A minibinder against the small subunit of molybdopterin converting factor

The binder covered a patch of the small subunit of molybdopterin converting factor from Nitrososphaerota. Small hydrophobic side chains and an aspartate lay on its strands, loops supplied a tyrosine, an arginine and a histidine, and a helix presented a lysine beside a methionine.

Target sequence: MKCHIDLLEMALTVNFYSSYLRRAAGGETIRLEESPRTVRELLDLLAAKLGKSFEELVYDPRQKTLKRAIVLLVNGHSIKMLKGLDTPLHPDDNVSIDTVEVIEVVGGG

Starting design, a 90-residue minibinder: MSVRNEMIRILLEMLEEARRGGSREEFQRTFNEFIKLLRAVLQGDDPDDITPDTLVQFVEYLQIIVDYYVNGEGAEAFERALEDLRRLAA

Structure prediction before any mutation:
Amino acid sequence: MKCHIDLLEMALTVNFYSSYLRRAAGGETIRLEESPRTVRELLDLLAAKLGKSFEELVYDPRQKTLKRAIVLLVNGHSIKMLKGLDTPLHPDDNVSIDTVEVIEVVGGG
Amino acid sequence: MSVRNEMIRILLEMLEEARRGGSREEFQRTFNEFIKLLRAVLQGDDPDDITPDTLVQFVEYLQIIVDYYVNGEGAEAFERALEDLRRLAA
Repeated sequence: MKCHIDLLEMALTVNFYSSYLRRAAGGETIRLEESPRTVRELLDLLAAKLGKSFEELVYDPRQKTLKRAIVLLVNGHSIKMLKGLDTPLHPDDNVSIDTVEVIEVVGGG
Repeated sequence: MSVRNEMIRILLEMLEEARRGGSREEFQRTFNEFIKLLRAVLQGDDPDDITPDTLVQFVEYLQIIVDYYVNGEGAEAFERALEDLRRLAA
């Protein structure tokens, strides 16, 4: 059933501030039709959608842990200043994931 | 002033705010200044003197400062970050 509720339907926006992750995701922003209720659920969804690139750079879905150089913001606020991975999310929230990707270079030498 | 030196200055400011228990609004404002510079670097404003490893280190300092500010956790890491940042600023 199609309806005009699309004007009232607000998709969660995820912005990536990482050149490598943006290339893997095909853009700067992902808009999600799902409605994850917490940051943890969001990260699990992103791992499923983006696969190994996201798991290697951002989030280990088996251990439920963020990688070391990740800044995750909900509406401009660090989740460390909120409820961490249990921070609640709403459909019109803006989430940003700022990551410094360090590709380990095996030194020839 | 280079972006590297400005990031160090902001991290030191944020660290001192965390140490004295500054207001949430004060801390958030300084945090936002750091994020603005971080994003400029991540989006291709390529500052002269920041390597990826250095940028990772600065983000790790940020996280240590935030952990200390919120919960008083990681006092040893916090003090080491202070020592490191002061050395880098000298």

All structures and outcomes here were computed, so the effects on binding, however reasonable, remain predictions.

The binder met this surface with its second and third helices. From the second, F31 lay against the target's L73 and S78, while R39, L42 and Q43 gathered around the target's Y17. The third ran from the target's V100 and A69 to its K80 and M81, forming salt bridges with R68 and K80. Each mutant carried one swap in the binder and was compared with the incumbent, the best design up to that point.

Swapping L to V at position 62 decreased predicted affinity. This third-helix leucine had only grazed the target's V71, and the shorter valine made no lasting contact. Even that marginal touch may have mattered, or valine may have supported the helix less well.

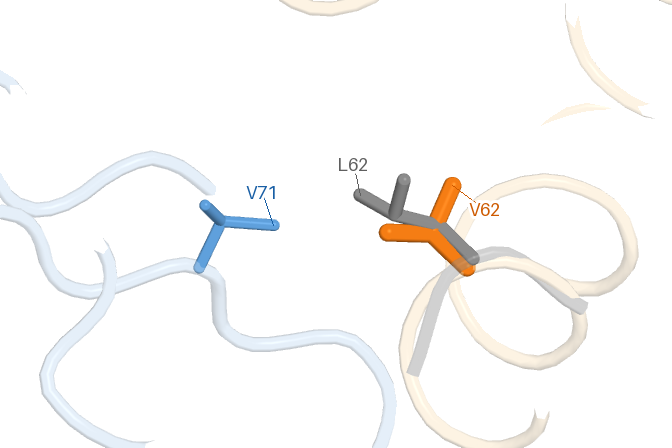
L to V at position 62 near the target's V71, with the old side chain gray, the new one orange and target residues blue. In every panel, a dashed line is a polar contact in that particular model; the description keeps to bonds found in a majority of the models.

With I to A at position 35, in the second helix, the mutant scored far below the incumbent. The isoleucine had lightly touched the target's V71, L73 and D98. With alanine, the model could not place the binder with confidence, so there were no new contacts to interpret.

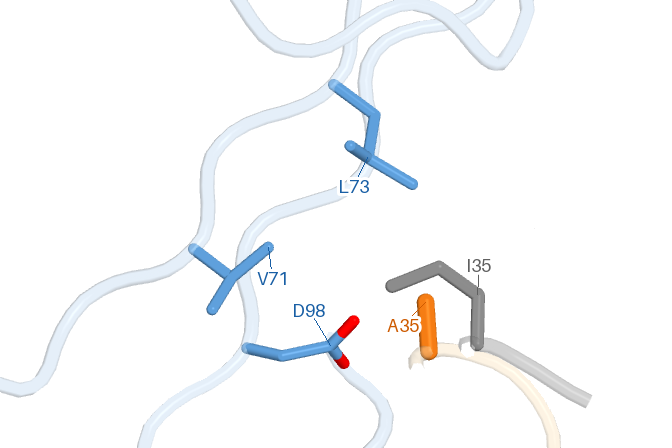
I to A at position 35, with the target's V71, L73 and D98.

I to F at the same position made binding much less likely, by the model. Again, the light contacts of I35 gave way to an unreliable pose. Since both a smaller and a larger side chain fared badly, I35 probably filled a closely fitted space.

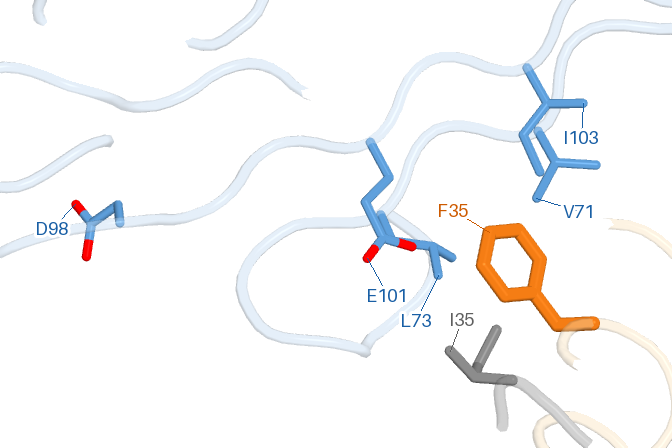
I to F at position 35, with the target's V71, L73, D98, E101 and I103.

Predicted affinity fell with R to F at position 24, in the second helix. The arginine had lain against the target's M81 and hydrogen-bonded to its backbone, whereas phenylalanine kept only the packing. The binder's L42 gained contact with the target's D98, but its Q28 lost both a hydrogen bond and packing with the target's H77, which may have been the real cost.

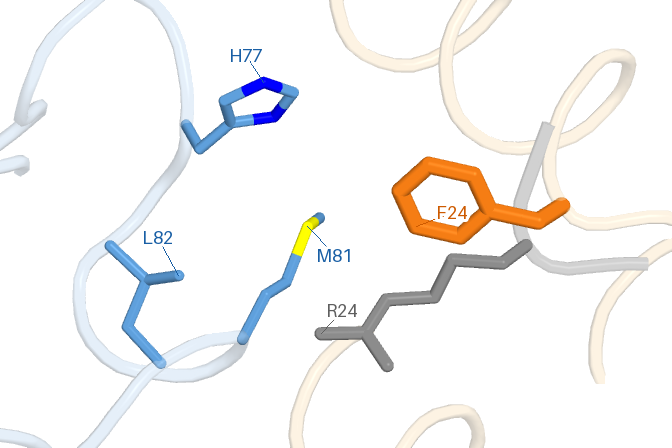
R to F at position 24, with the target's H77, M81 and L82.

R to E at position 24 scored about level with the incumbent, which stayed in place. Glutamate also kept the packing on the target's M81 without the hydrogen bond, and L42 again reached the target's D98. This time Q28 held on to H77, suggesting that neither the arginine's charge nor its hydrogen bond was essential.

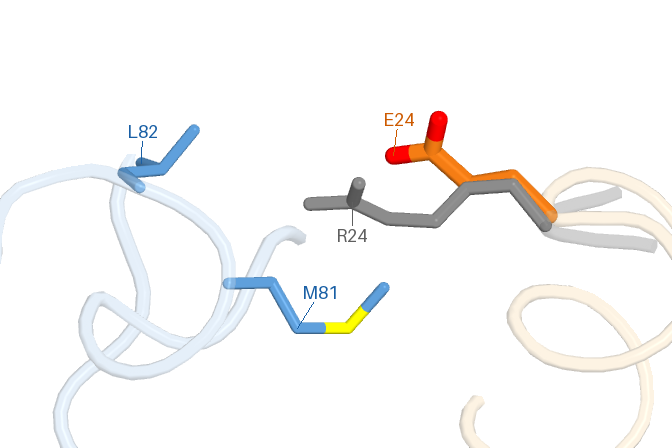
R to E at position 24, with the target's M81 and L82.

The mutant with Q to S at position 28 was less likely to bind, by the model. From the second helix, glutamine had hydrogen-bonded to the target's G76 backbone and to H77, against which it also packed. Serine merely brushed the target's M81 and was presumably too short to reach that loop.

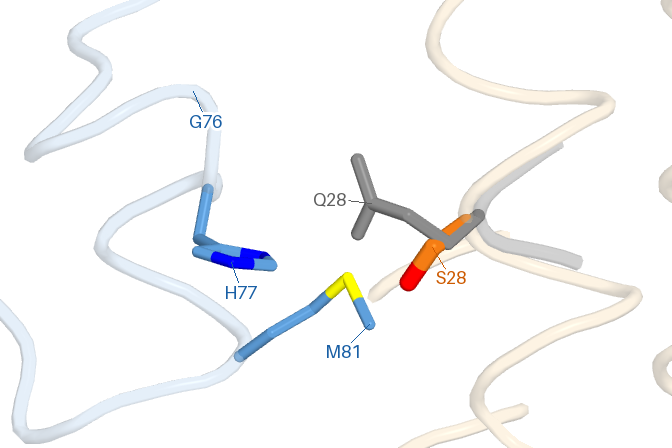
Q to S at position 28, with the target's G76, H77 and M81.

E to K at position 60, in the third helix, brought a large decrease in predicted affinity. The glutamate had formed a salt bridge with the target's R68, and with lysine no dependable pose emerged. Replacing an attractive charge pair with two positive charges was the likely cause.

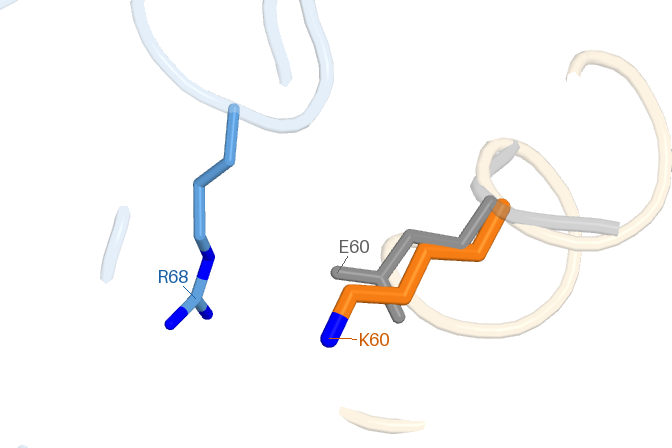
E to K at position 60, with the target's R68.

V to I at position 66 increased predicted affinity, and this mutant became the incumbent. The third-helix valine had rested against the target's K80 and M81, while isoleucine packed only on K80. The contacts did not explain the gain, although the extra carbon may have fitted better along the lysine's aliphatic stem.

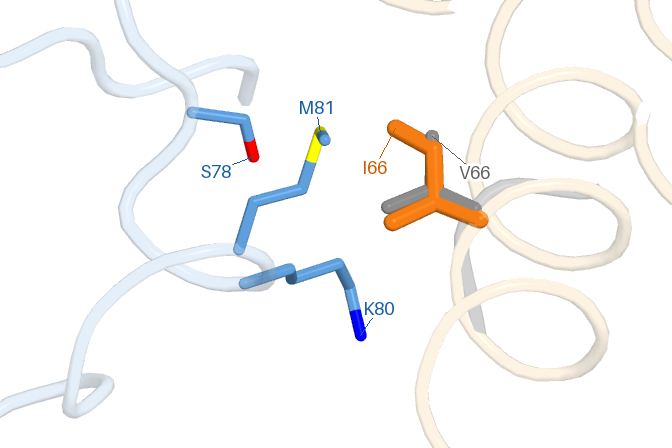
V to I at position 66, with the target's S78, K80 and M81.

On that background, F to S at position 31 scored far below the incumbent. The ring had covered the target's L73 and S78, but serine had no stable contact with the target. A small polar side chain probably left a gap over the hydrophobic strand.

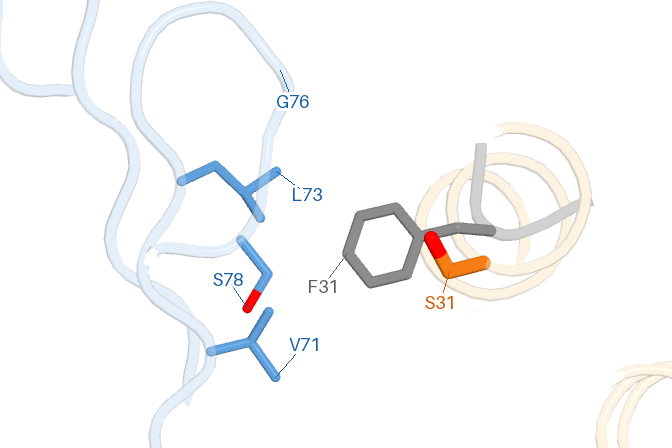
F to S at position 31, with the target's V71, L73, G76 and S78.

By the model, F to I at position 27 made the design less likely to bind. Both side chains packed on the target's M81 from the second helix, but the binder's Y69, which touched that methionine in the incumbent, no longer did. The aromatic ring may have helped organize the side chains around M81.

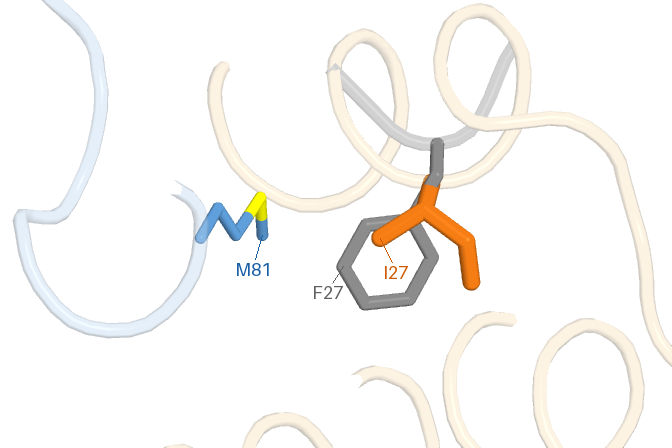
F to I at position 27, with the target's M81.

Predicted affinity dropped sharply with V to L at position 70, in the third helix. Like valine, leucine lay against the target's M81, and once more the binder's Y69 lost its contact there. The longer side chain may have crowded the site, though the contacts alone hardly accounted for so large a drop.

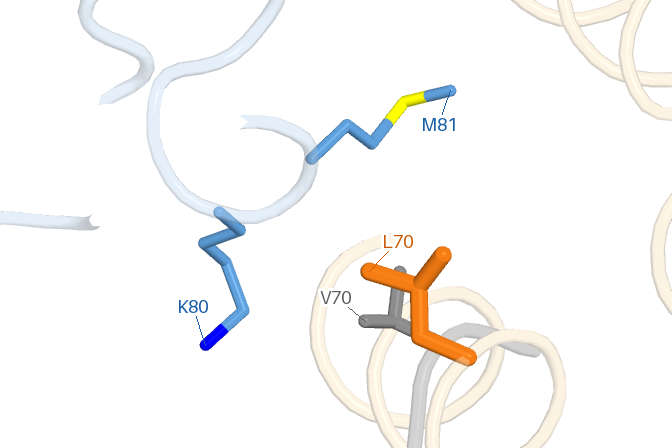
V to L at position 70, with the target's K80 and M81.

The mutant with L to F at position 38 scored above the incumbent and replaced it. From the second helix, leucine had scarcely reached the target's V71 and D98. Phenylalanine packed against both and against V100, and the binder's V59 also gained contact with V71. The ring seemed to fill spare room over the strands.

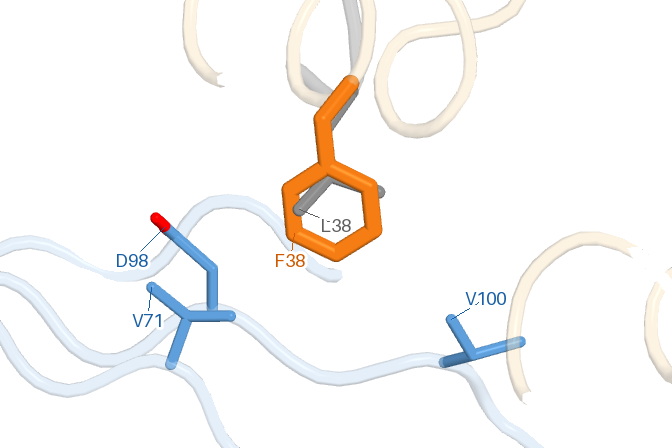
L to F at position 38, with the target's V71, D98 and V100.

R to H at position 39 made binding more likely, by the model, and joined I66 and F38 in the incumbent. Arginine had packed on the target's Y17, hydrogen-bonded to S96 and formed a salt bridge with D98. Histidine kept only the Y17 contact, and the binder's L42 lost its packing on the target's V100. These losses did not explain the gain; perhaps a compact ring suited the tyrosine better than a long charged chain.

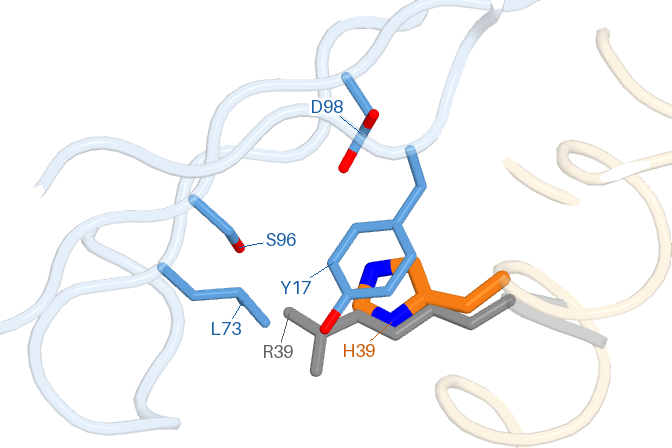
R to H at position 39, with the target's Y17, L73, S96 and D98.

P to N at position 52, early in the third helix, left predicted affinity essentially unchanged and was not kept. Proline had skimmed the target's V100, and asparagine skimmed both V100 and V102, while the binder's F38 lost contact with the target's D98. The position appeared to be peripheral.

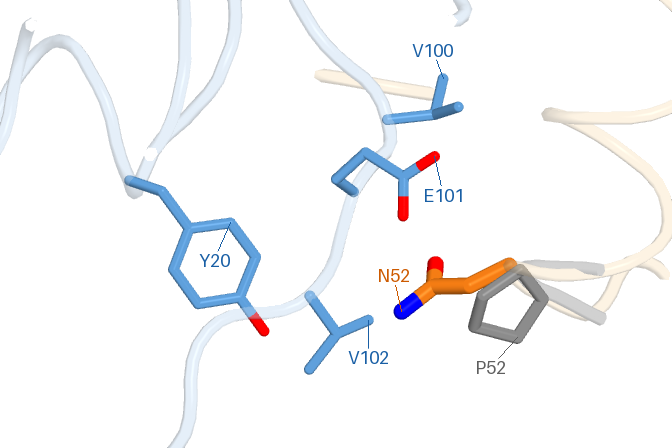
P to N at position 52, with the target's Y20, V100, E101 and V102.

With L to W at position 55, predicted affinity decreased. Both residues packed on the target's V100 from the third helix, so the much larger indole found no new partner. Its bulk may have been awkward where leucine already fitted.

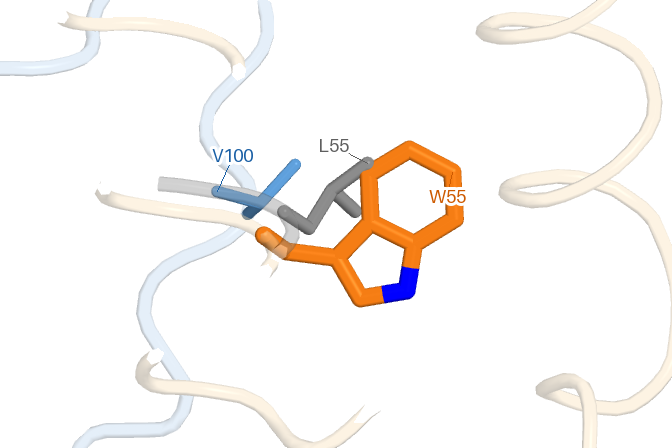
L to W at position 55, with the target's V100.

Y to L at position 61 scored much the same as the incumbent and was set aside. Neither side chain made a persistent contact with the target, consistent with a third-helix position lying outside the interface.

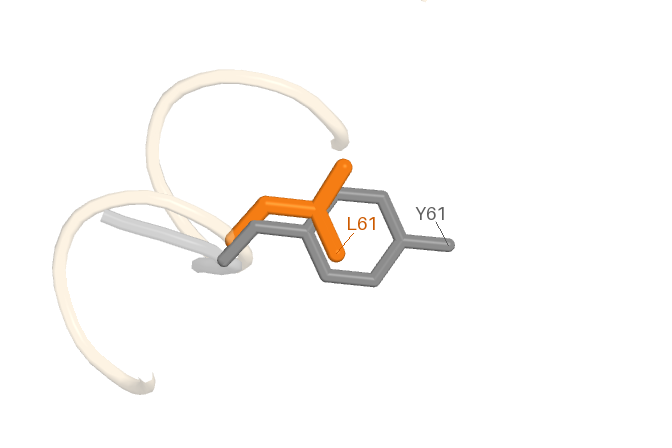
Y to L at position 61, with no target residue close enough to be drawn.

The mutant with R to K at position 24 was about as likely to bind as the incumbent, by the model, and arginine stayed. Lysine gave up both the hydrogen bond and the packing with the target's M81. Together with the glutamate result, this suggested that flexible polar residues were tolerated here, and that phenylalanine had suffered from its effect on neighbors.

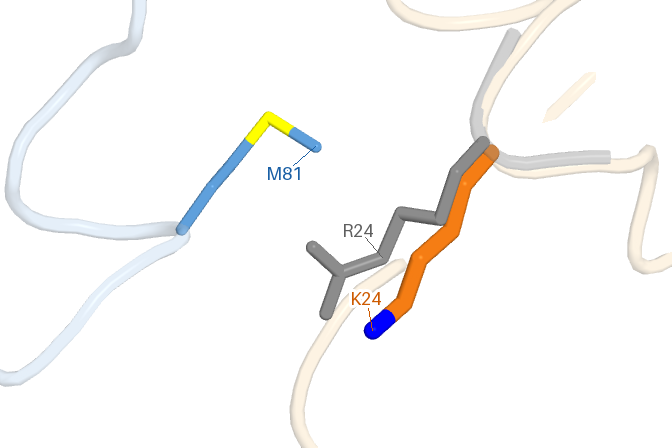
R to K at position 24, with the target's M81.

Predicted affinity held about steady with F to W at position 38, and phenylalanine was retained. Tryptophan preserved the packing on the target's V71, D98 and V100 and extended it to T99. The site evidently had room for either aromatic ring, with no clear reward for the larger one.

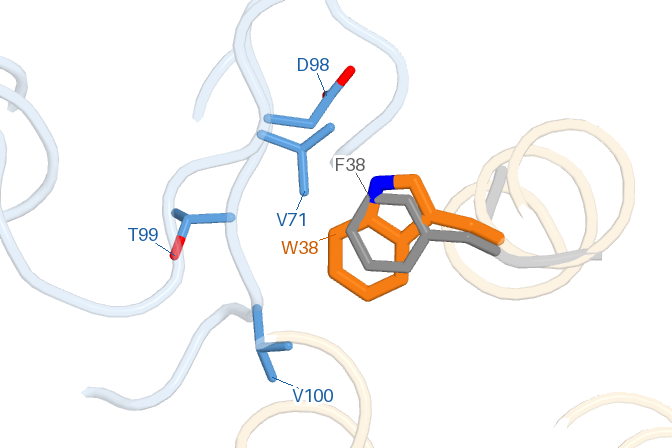
F to W at position 38, with the target's V71, D98, T99 and V100.

P to E at position 52 scored on a par with the incumbent and was not carried forward. Proline's glancing contact with the target's V100 was replaced by packing against E101. As with asparagine, changing partners at this edge seemed to matter little.

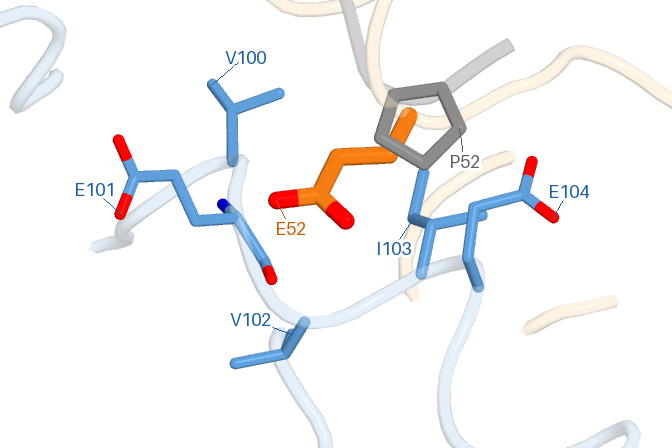
P to E at position 52, with the target's V100, E101, V102, I103 and E104.

The best design overall combined V to I at position 66, L to F at position 38 and R to H at position 39. It scored far above the starting design, and its interface was modelled with confidence.

Final design: MSVRNEMIRILLEMLEEARRGGSREEFQRTFNEFIKLFHAVLQGDDPDDITPDTLVQFVEYLQIIIDYYVNGEGAEAFERALEDLRRLAA

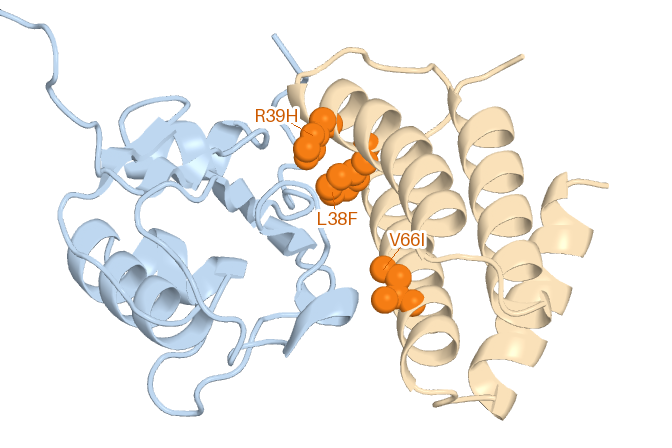
The whole final complex, with the target pale blue, the binder pale orange and the side chains that differ from the start as orange spheres.

For this target, the predictions favored close hydrophobic cover of the strands around V71, L73 and D98. In the binder, that meant phenylalanine at 31, isoleucine at 35 and an aromatic ring at 38, with leucine kept at 55 and 62. Around the target's K80 and M81, they favored phenylalanine at 27, isoleucine at 66 and the compact valine at 70. The polar contacts worth keeping were those of the binder's Q28 with the target's G76 and H77, and of its E60 with the target's R68. Beside the target's Y17, histidine at 39 was preferred to arginine despite the lost salt bridge.

Binder positions 52 and 61 tolerated the swaps tried, as did 24 when it stayed polar. The predictions argued against a positive charge facing the target's R68, against shrinking binder residues 28, 31, 35 or 62, against an aromatic ring at 24, and against extra bulk at 35, 55 or 70.